# Side-chain replacements in a minibinder against a Nostoc HNH endonuclease

Target, an HNH endonuclease from Nostoc or one domain of it: MTKVFILDANQEPLYPVRISHARLLLSQGKATVFQRYPFTIILKESLSNLKLEQLGFKIHPSIKIIRNS

Starting minibinder, 89 residues: MSEAEMLSNLLVELVYDVVRVKDKGGRASRREIMRVFRKIRAGQRLLERELRRAERRGDRRLARQIREMLRVLRLNKRAYIRKFGLKDQ

A model of the two together, with the target as the first chain:
Amino acid sequence: MTKVFILDANQEPLYPVRISHARLLLSQGKATVFQRYPFTIILKESLSNLKLEQLGFKIHPSIKIIRNS
Amino acid sequence: MSEAEMLSNLLVELVYDVVRVKDKGGRASRREIMRVFRKIRAGQRLLERELRRAERRGDRRLARQIREMLRVLRLNKRAYIRKFGLKDQ
């Protein structure tokens, strides 16, 4: 199955994703194309921020992420 | 399956291993950490060899694709070295 390489905003590698997920992230404006072959996207947010948003409200960071996640 | 597709598929498998061991962090054994590091180095040598072959025969499309694969591999290698405090030889 073809996978798409994915980086966070700090260019930290994440698990490759299915092409459908990569297309969804691009359409949502959450990622941009890093390179076309092998197809690689880069997220607009860092992995730390993404994990914090998923956990987010237990830690209560003093930033907008709590309201927007 | 084209040569580029075969190399890309091998890179995907390698990146899965890299991210999996990085996610384990301190739970990963030293043996597992070094096994994957050896895979990274072997993958880099393979891609560099295949790049030279593509350049020598004038296959500019394949050469560009392999250079882009090397970009992904080097990002993974750098993150892995940083995570585990490894020395790149």
């Amino acid at each position: 199955m073809t996978k798409v390489f994915i980086l966070d905003a700090n260019q930290e590698p994440l698990y490759p994703v299915r092409i459908s997920h990569a297309r969804l992230l691009l359409s949502q404006g959450k990622a941009t194309v890093f390179q076309r072959y092998p197809f690689t996207i880069i997220l607009k947010e860092s992995l730390s921020n993404l994990k914090l948003e998923q956990l987010g409200f237990k830690i209560h960071p003093s930033i907008k992420i709590i309201r927007n996640s | 399956m084209s040569e580029a597709e075969m190399l890309s598929n091998l890179l995907v498998e390698l990146v899965y291993d890299v991210v999996r061991v990085k996610d384990k962090g301190g739970r990963a054994s030293r043996r597992e950490i070094m096994r994957v590091f050896r895979k990274i180095r072997a993958g880099q040598r393979l891609l560099e060899r295949e790049l030279r072959r593509a350049e020598r025969r004038g296959d500019r499309r394949l050469a560009r694709q392999i250079r882009e694969m090397l970009r992904v591999l080097r990002l993974n290698k750098r993150a892995y070295i940083r995570k585990f405090g490894l020395k790149d030889q």

## The site

The starting binder met the target with helices 1 and 3. Helix 1 lay across target F5, on a strand, and the loop containing L14, Y15 and P16. Helix 3 also reached target F5, along with L7, P13 and the stretch from F34 to P38. Each helix formed a salt bridge to target E12.

All structures and outcomes here were computed rather than measured, and real binding may differ. Each candidate was made from, and compared with, the best design so far, called the parent sequence.

## N76A

N76, on binder helix 3, rested against target P13. Replacing it with alanine gave a predicted gain and was carried forward. A76 only grazed the proline, while binder V19 now reached it. Removing a polar amide may have let these nonpolar surfaces settle together.

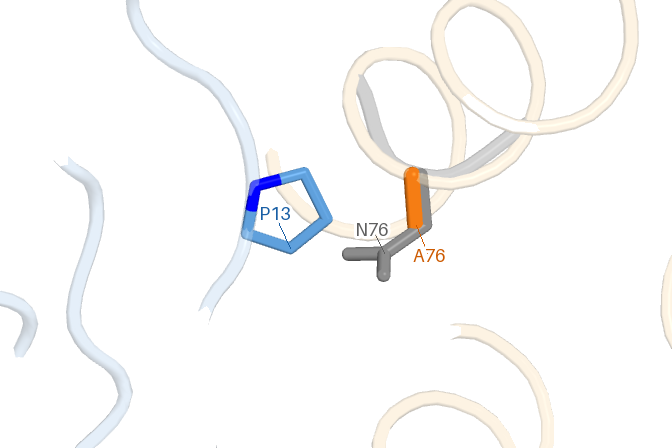
N76A beside target P13, with the old binder overlaid on the new pose; the old side chain is gray, the new one orange and the target blue. These views use one predicted model apiece and draw its polar contacts as dashes; only those that persist from model to model count as bonds in the text.

## M6R+R71K

On binder helix 1, M6 had no lasting target contact; on helix 3, R71 lay against target F34 and hydrogen-bonded to Q35. The pair was predicted to be advantageous and entered the parent sequence. R6 stayed out of contact, and K71 retained the packing without the hydrogen bond. The contacts did not explain the gain, and neither replacement was tested alone.

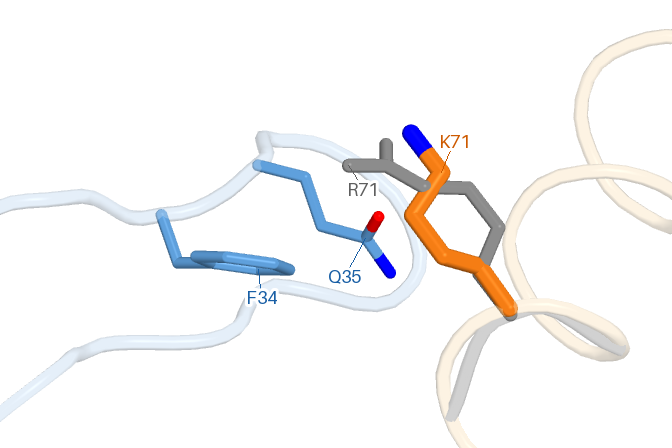
R71K with target F34 and Q35.

## E68V+K71N

E68, on binder helix 3, touched target Q35 and Y37 and made a backbone hydrogen bond to Q35, while binder K71 met target F34. This candidate was expected to be a far weaker binder. V68 kept the glutamate's contacts and added target P38; N71 exchanged its packing for a hydrogen bond to target Q35. Crowding by the branched valine or the loss of aromatic packing could have been responsible.

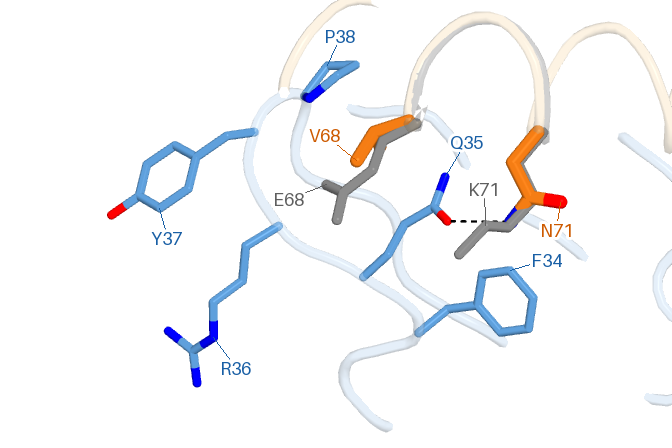
E68V+K71N with target residues F34 through P38.

## S8N

Binder S8, on helix 1, brushed target F5 and P38. Asparagine was predicted to be tolerated. It touched the same residues just as lightly, suggesting that neither small polar side chain contributed much.

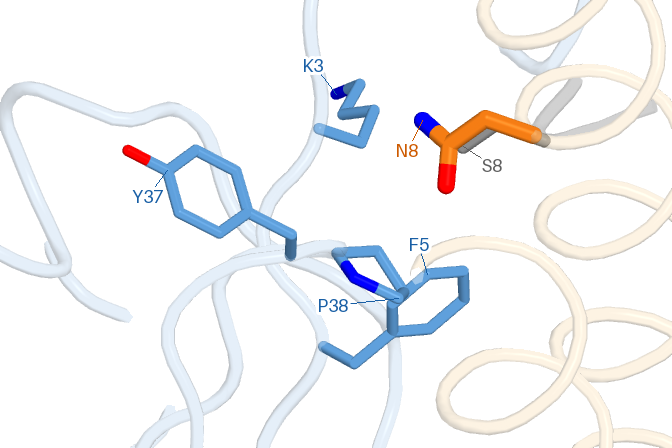
S8N with target K3, F5, Y37 and P38.

## M69W

M69, on binder helix 3, sat against target P38. Tryptophan brought a large predicted loss. W69 still met the proline, but binder V12 lost target P16 as binder Y16 gained it, and binder E68 stopped packing against target Q35. The rigid indole probably shifted the binder where flexible methionine had fitted.

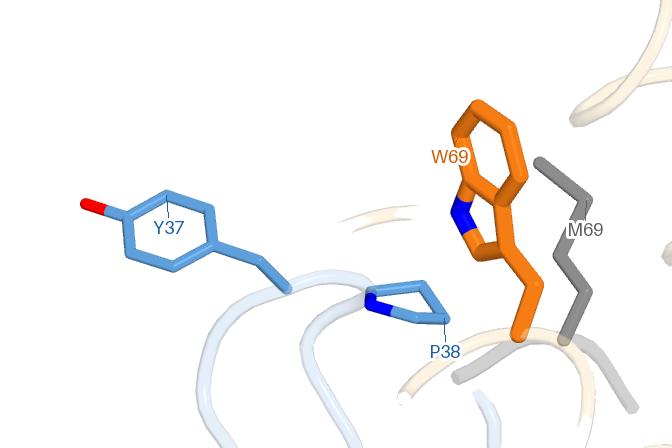
M69W beside target Y37 and P38.

## Q65E

Binder Q65, on helix 3, made glancing contact with target Y37 and P38. Glutamate left the prediction essentially unchanged. E65 leaned more fully on the tyrosine, but a similarly shaped side chain with a negative charge apparently offered no net benefit.

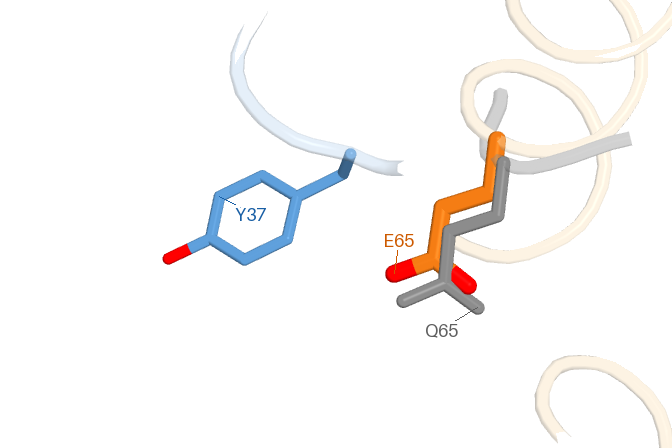
Q65E beside target Y37.

## E5N

E5, early in binder helix 1, had no consistent partner on the target. Asparagine was expected neither to help nor to hurt. It found no partner either, which likely explained why the charge was dispensable.

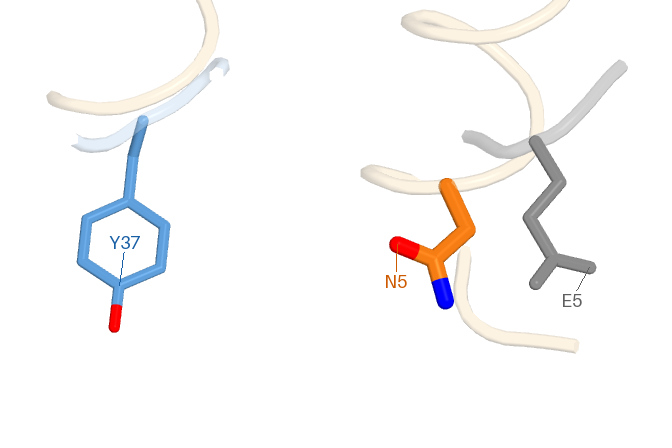
E5N with target Y37.

## Y16V

Binder Y16, on helix 1, lay against target Y15. The valine candidate was expected to bind about as well as the parent sequence. V16 touched both target Y15 and P16, so a smaller nonpolar group seemed sufficient.

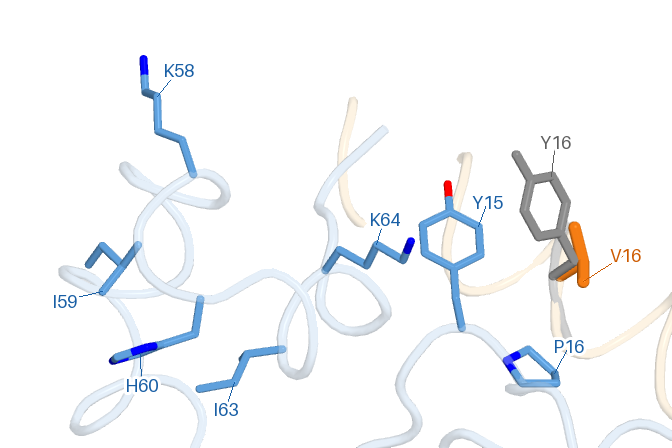
Y16V with target Y15, P16 and neighbors including I59 and H60.

## E5D

Binder E5, which lacked stable target contacts, was shortened to aspartate. The predicted effect was neutral. D5 also stayed off the interface, consistent with a position where side-chain length mattered little.

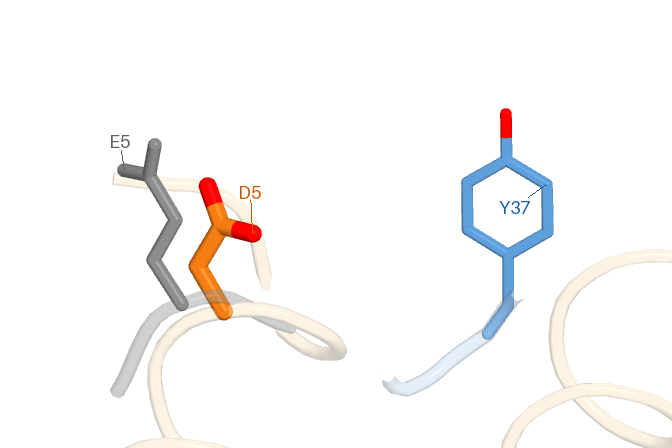
E5D with target Y37.

## A4I

A4, on binder helix 1, had touched target Y37 in the starting design but had no persistent contact in the parent sequence. Isoleucine was predicted to be tolerated. I4 did not engage the target, and binder V12 lost target P16. The added bulk probably lay outside the interface.

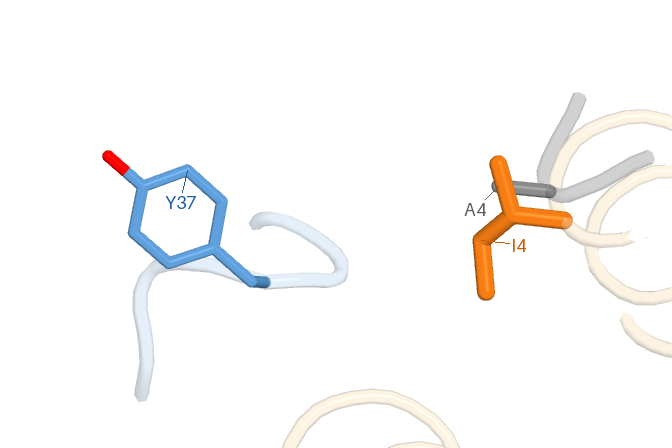
A4I with target Y37.

## L11W

Binder L11, on helix 1, pressed against target F5. Tryptophan was predicted to be severely damaging. The candidate could not be placed reliably on the target, so its contacts were unknown. The large ring may not have fitted the space that leucine occupied.

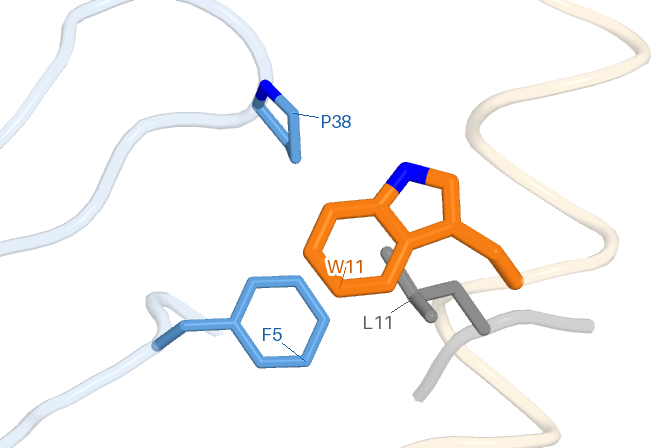
L11W with target F5 and P38.

## V19W

V19, on binder helix 1, nestled against target P13, L14 and Y15. A large predicted loss followed its replacement by tryptophan. No dependable binding arrangement emerged. Plausibly, the helix ran too close to this loop to admit an indole.

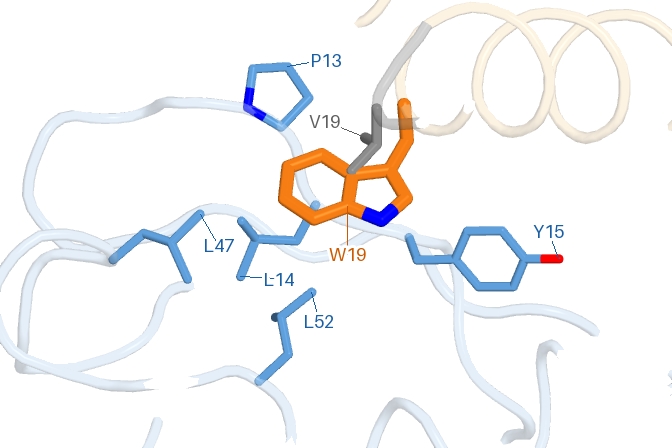
V19W with target P13, L14, Y15, L47 and L52.

## L11F+R82E

Binder L11 contacted target F5, while R82, on binder helix 3, only just reached target E12. Together, the replacements were expected to hurt greatly, and the binder's position became uncertain. Phenylalanine may have fitted poorly, or the new glutamate may have repelled target E12; this candidate could not separate the two.

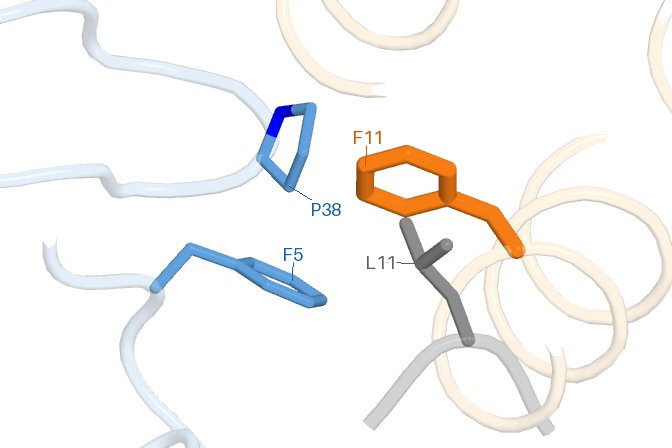
L11F with target F5 and P38.

## D23L

Binder D23, on helix 1, hydrogen-bonded to target Y15. Leucine produced no clear predicted gain or loss. Binder L23 and R20 both packed against that tyrosine, and binder Y16 gained packing and a hydrogen bond to the backbone of target P16. These additions may simply have offset the lost bond.

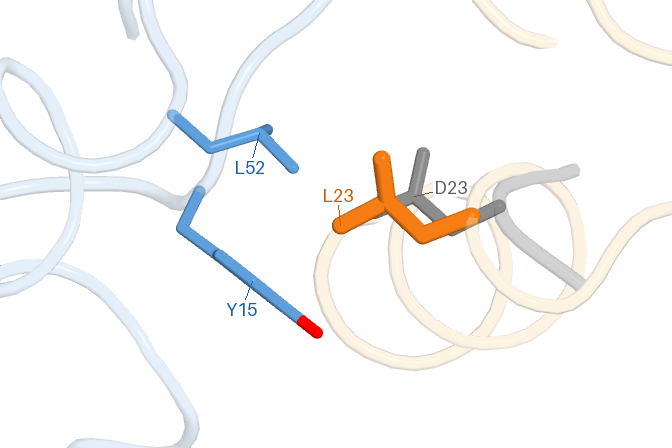
D23L with target Y15 and L52.

## L11K

Lysine replaced binder L11, the leucine against target F5. The result was expected to be a much weaker binder, and its placement was unreliable. Burying a charge against an aromatic surface was probably costly. Alongside L11W, this suggested that both shape and nonpolar character mattered here.

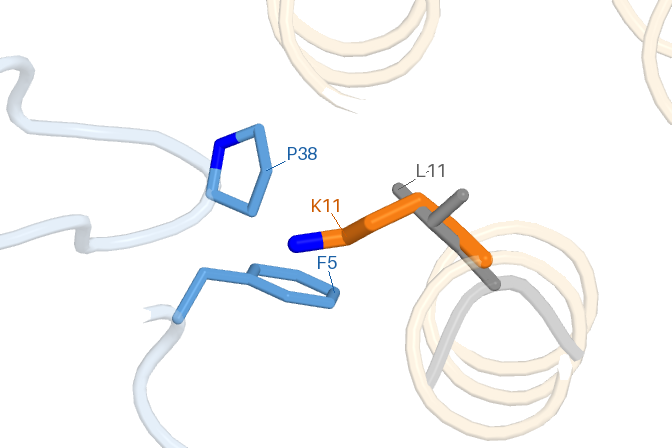
L11K overlaid on the earlier design's pose, with target F5 and P38.

## Y16D+K22N

On binder helix 1, Y16 touched target Y15, and K22 formed a salt bridge with target E12. The combination was predicted to be damaging. D16 only skimmed target Y15 and P16, and N22 made no lasting contact. Reduced packing, the missing salt bridge or both could have caused the loss.

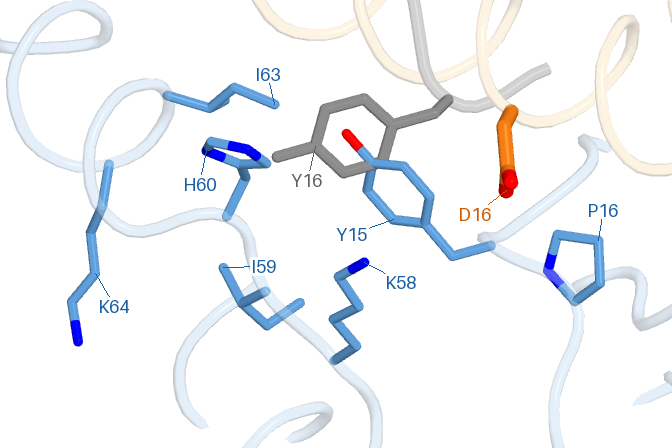
Y16D with target Y15, P16 and neighbors including K58 and K64.

## L11Y+R82A

This candidate changed binder L11, against target F5, and binder R82, in faint contact with target E12. The predicted loss was large, with no trustworthy pose to inspect. Tyrosine was the likelier cause, since every other candidate altering L11 had fared similarly, although R82A was never tested alone.

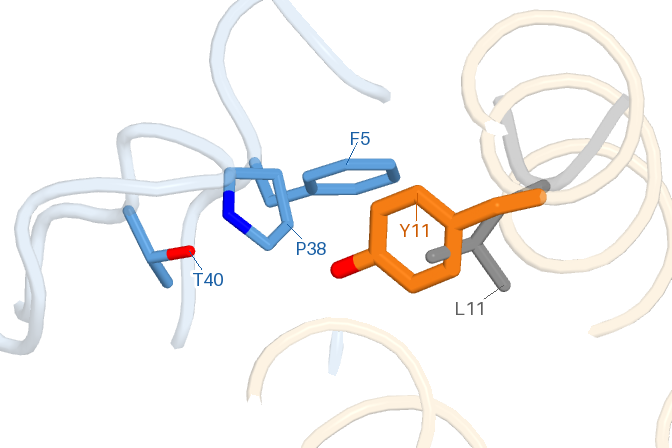
L11Y overlaid on the earlier design's pose, with target F5, P38 and T40.

## E68G

Binder E68 lay against target Q35 and Y37, with a backbone hydrogen bond to Q35. Glycine gave a large predicted gain and was carried forward. The backbone bond survived without the side-chain packing, and binder R64 now rested on target Y37. Although glycine usually destabilizes helices, removing the side chain may have relieved crowding, an interpretation also compatible with E68V+K71N.

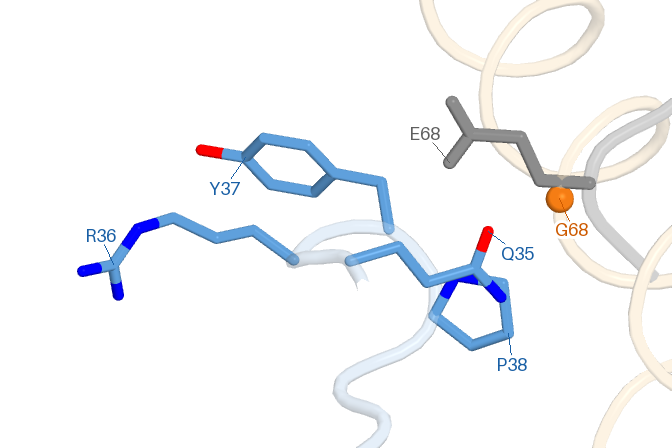
E68G with target Q35, R36, Y37 and P38.

## R35H+K71Y

R35, on binder helix 2, grazed target N68, and binder K71 lay on target F34. The pair was predicted to make little difference. H35 had no regular contact, Y71 kept target F34, and binder E13 lost target I65. An aromatic ring could apparently cover the phenylalanine much as lysine's hydrocarbon chain had.

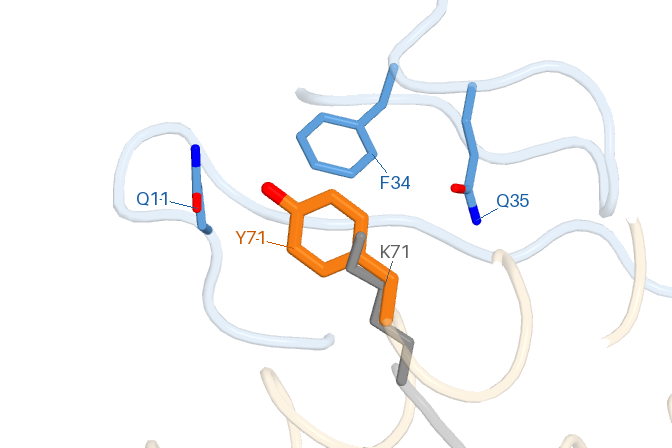
K71Y with target Q11, F34 and Q35.

## The final design

The best candidate carried M6R+E68G+R71K+N76A. It was expected to be a far stronger binder than the starting design, and its interface was predicted with confidence.

Final sequence: MSEAERLSNLLVELVYDVVRVKDKGGRASRREIMRVFRKIRAGQRLLERELRRAERRGDRRLARQIRGMLKVLRLAKRAYIRKFGLKDQ

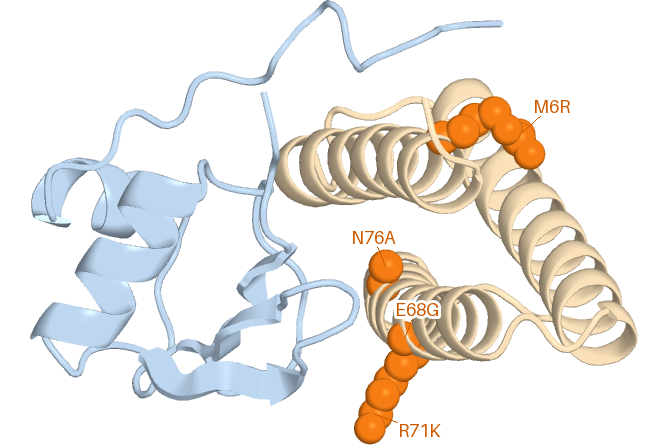
The final complex, with the target pale blue, the binder pale orange and side chains that differ from the start as orange spheres.

## What this target wanted from a binder

The predictions favored a closely fitted aliphatic core. Binder L11, V12, V15 and V72 surrounded target F5, binder V19 met the target's P13 to Y15 loop, and binder M69 covered target P38. Leucine at 11, valine at 19 and methionine at 69 were each strongly preferred to tryptophan. The roles of binder V12, V15 and V72, and of L75 against target L7 and F34, rested on contacts alone.

Around this core, the predictions favored very small residues at binder positions 68 and 76: glycine holding a backbone hydrogen bond to target Q35, and alanine in place of an amide. They were also consistent with keeping a side chain at 71 able to cover target F34, some nonpolar surface at 16, and lysine at 22 opposite target E12, though that evidence came largely from paired replacements. Binder positions 4, 5, 8, 23 and 65 tolerated the replacements tried, without benefit.

The predictions argued most strongly against large rings at binder positions 11, 19 and 69, and against placing a charge at 11, beside target F5.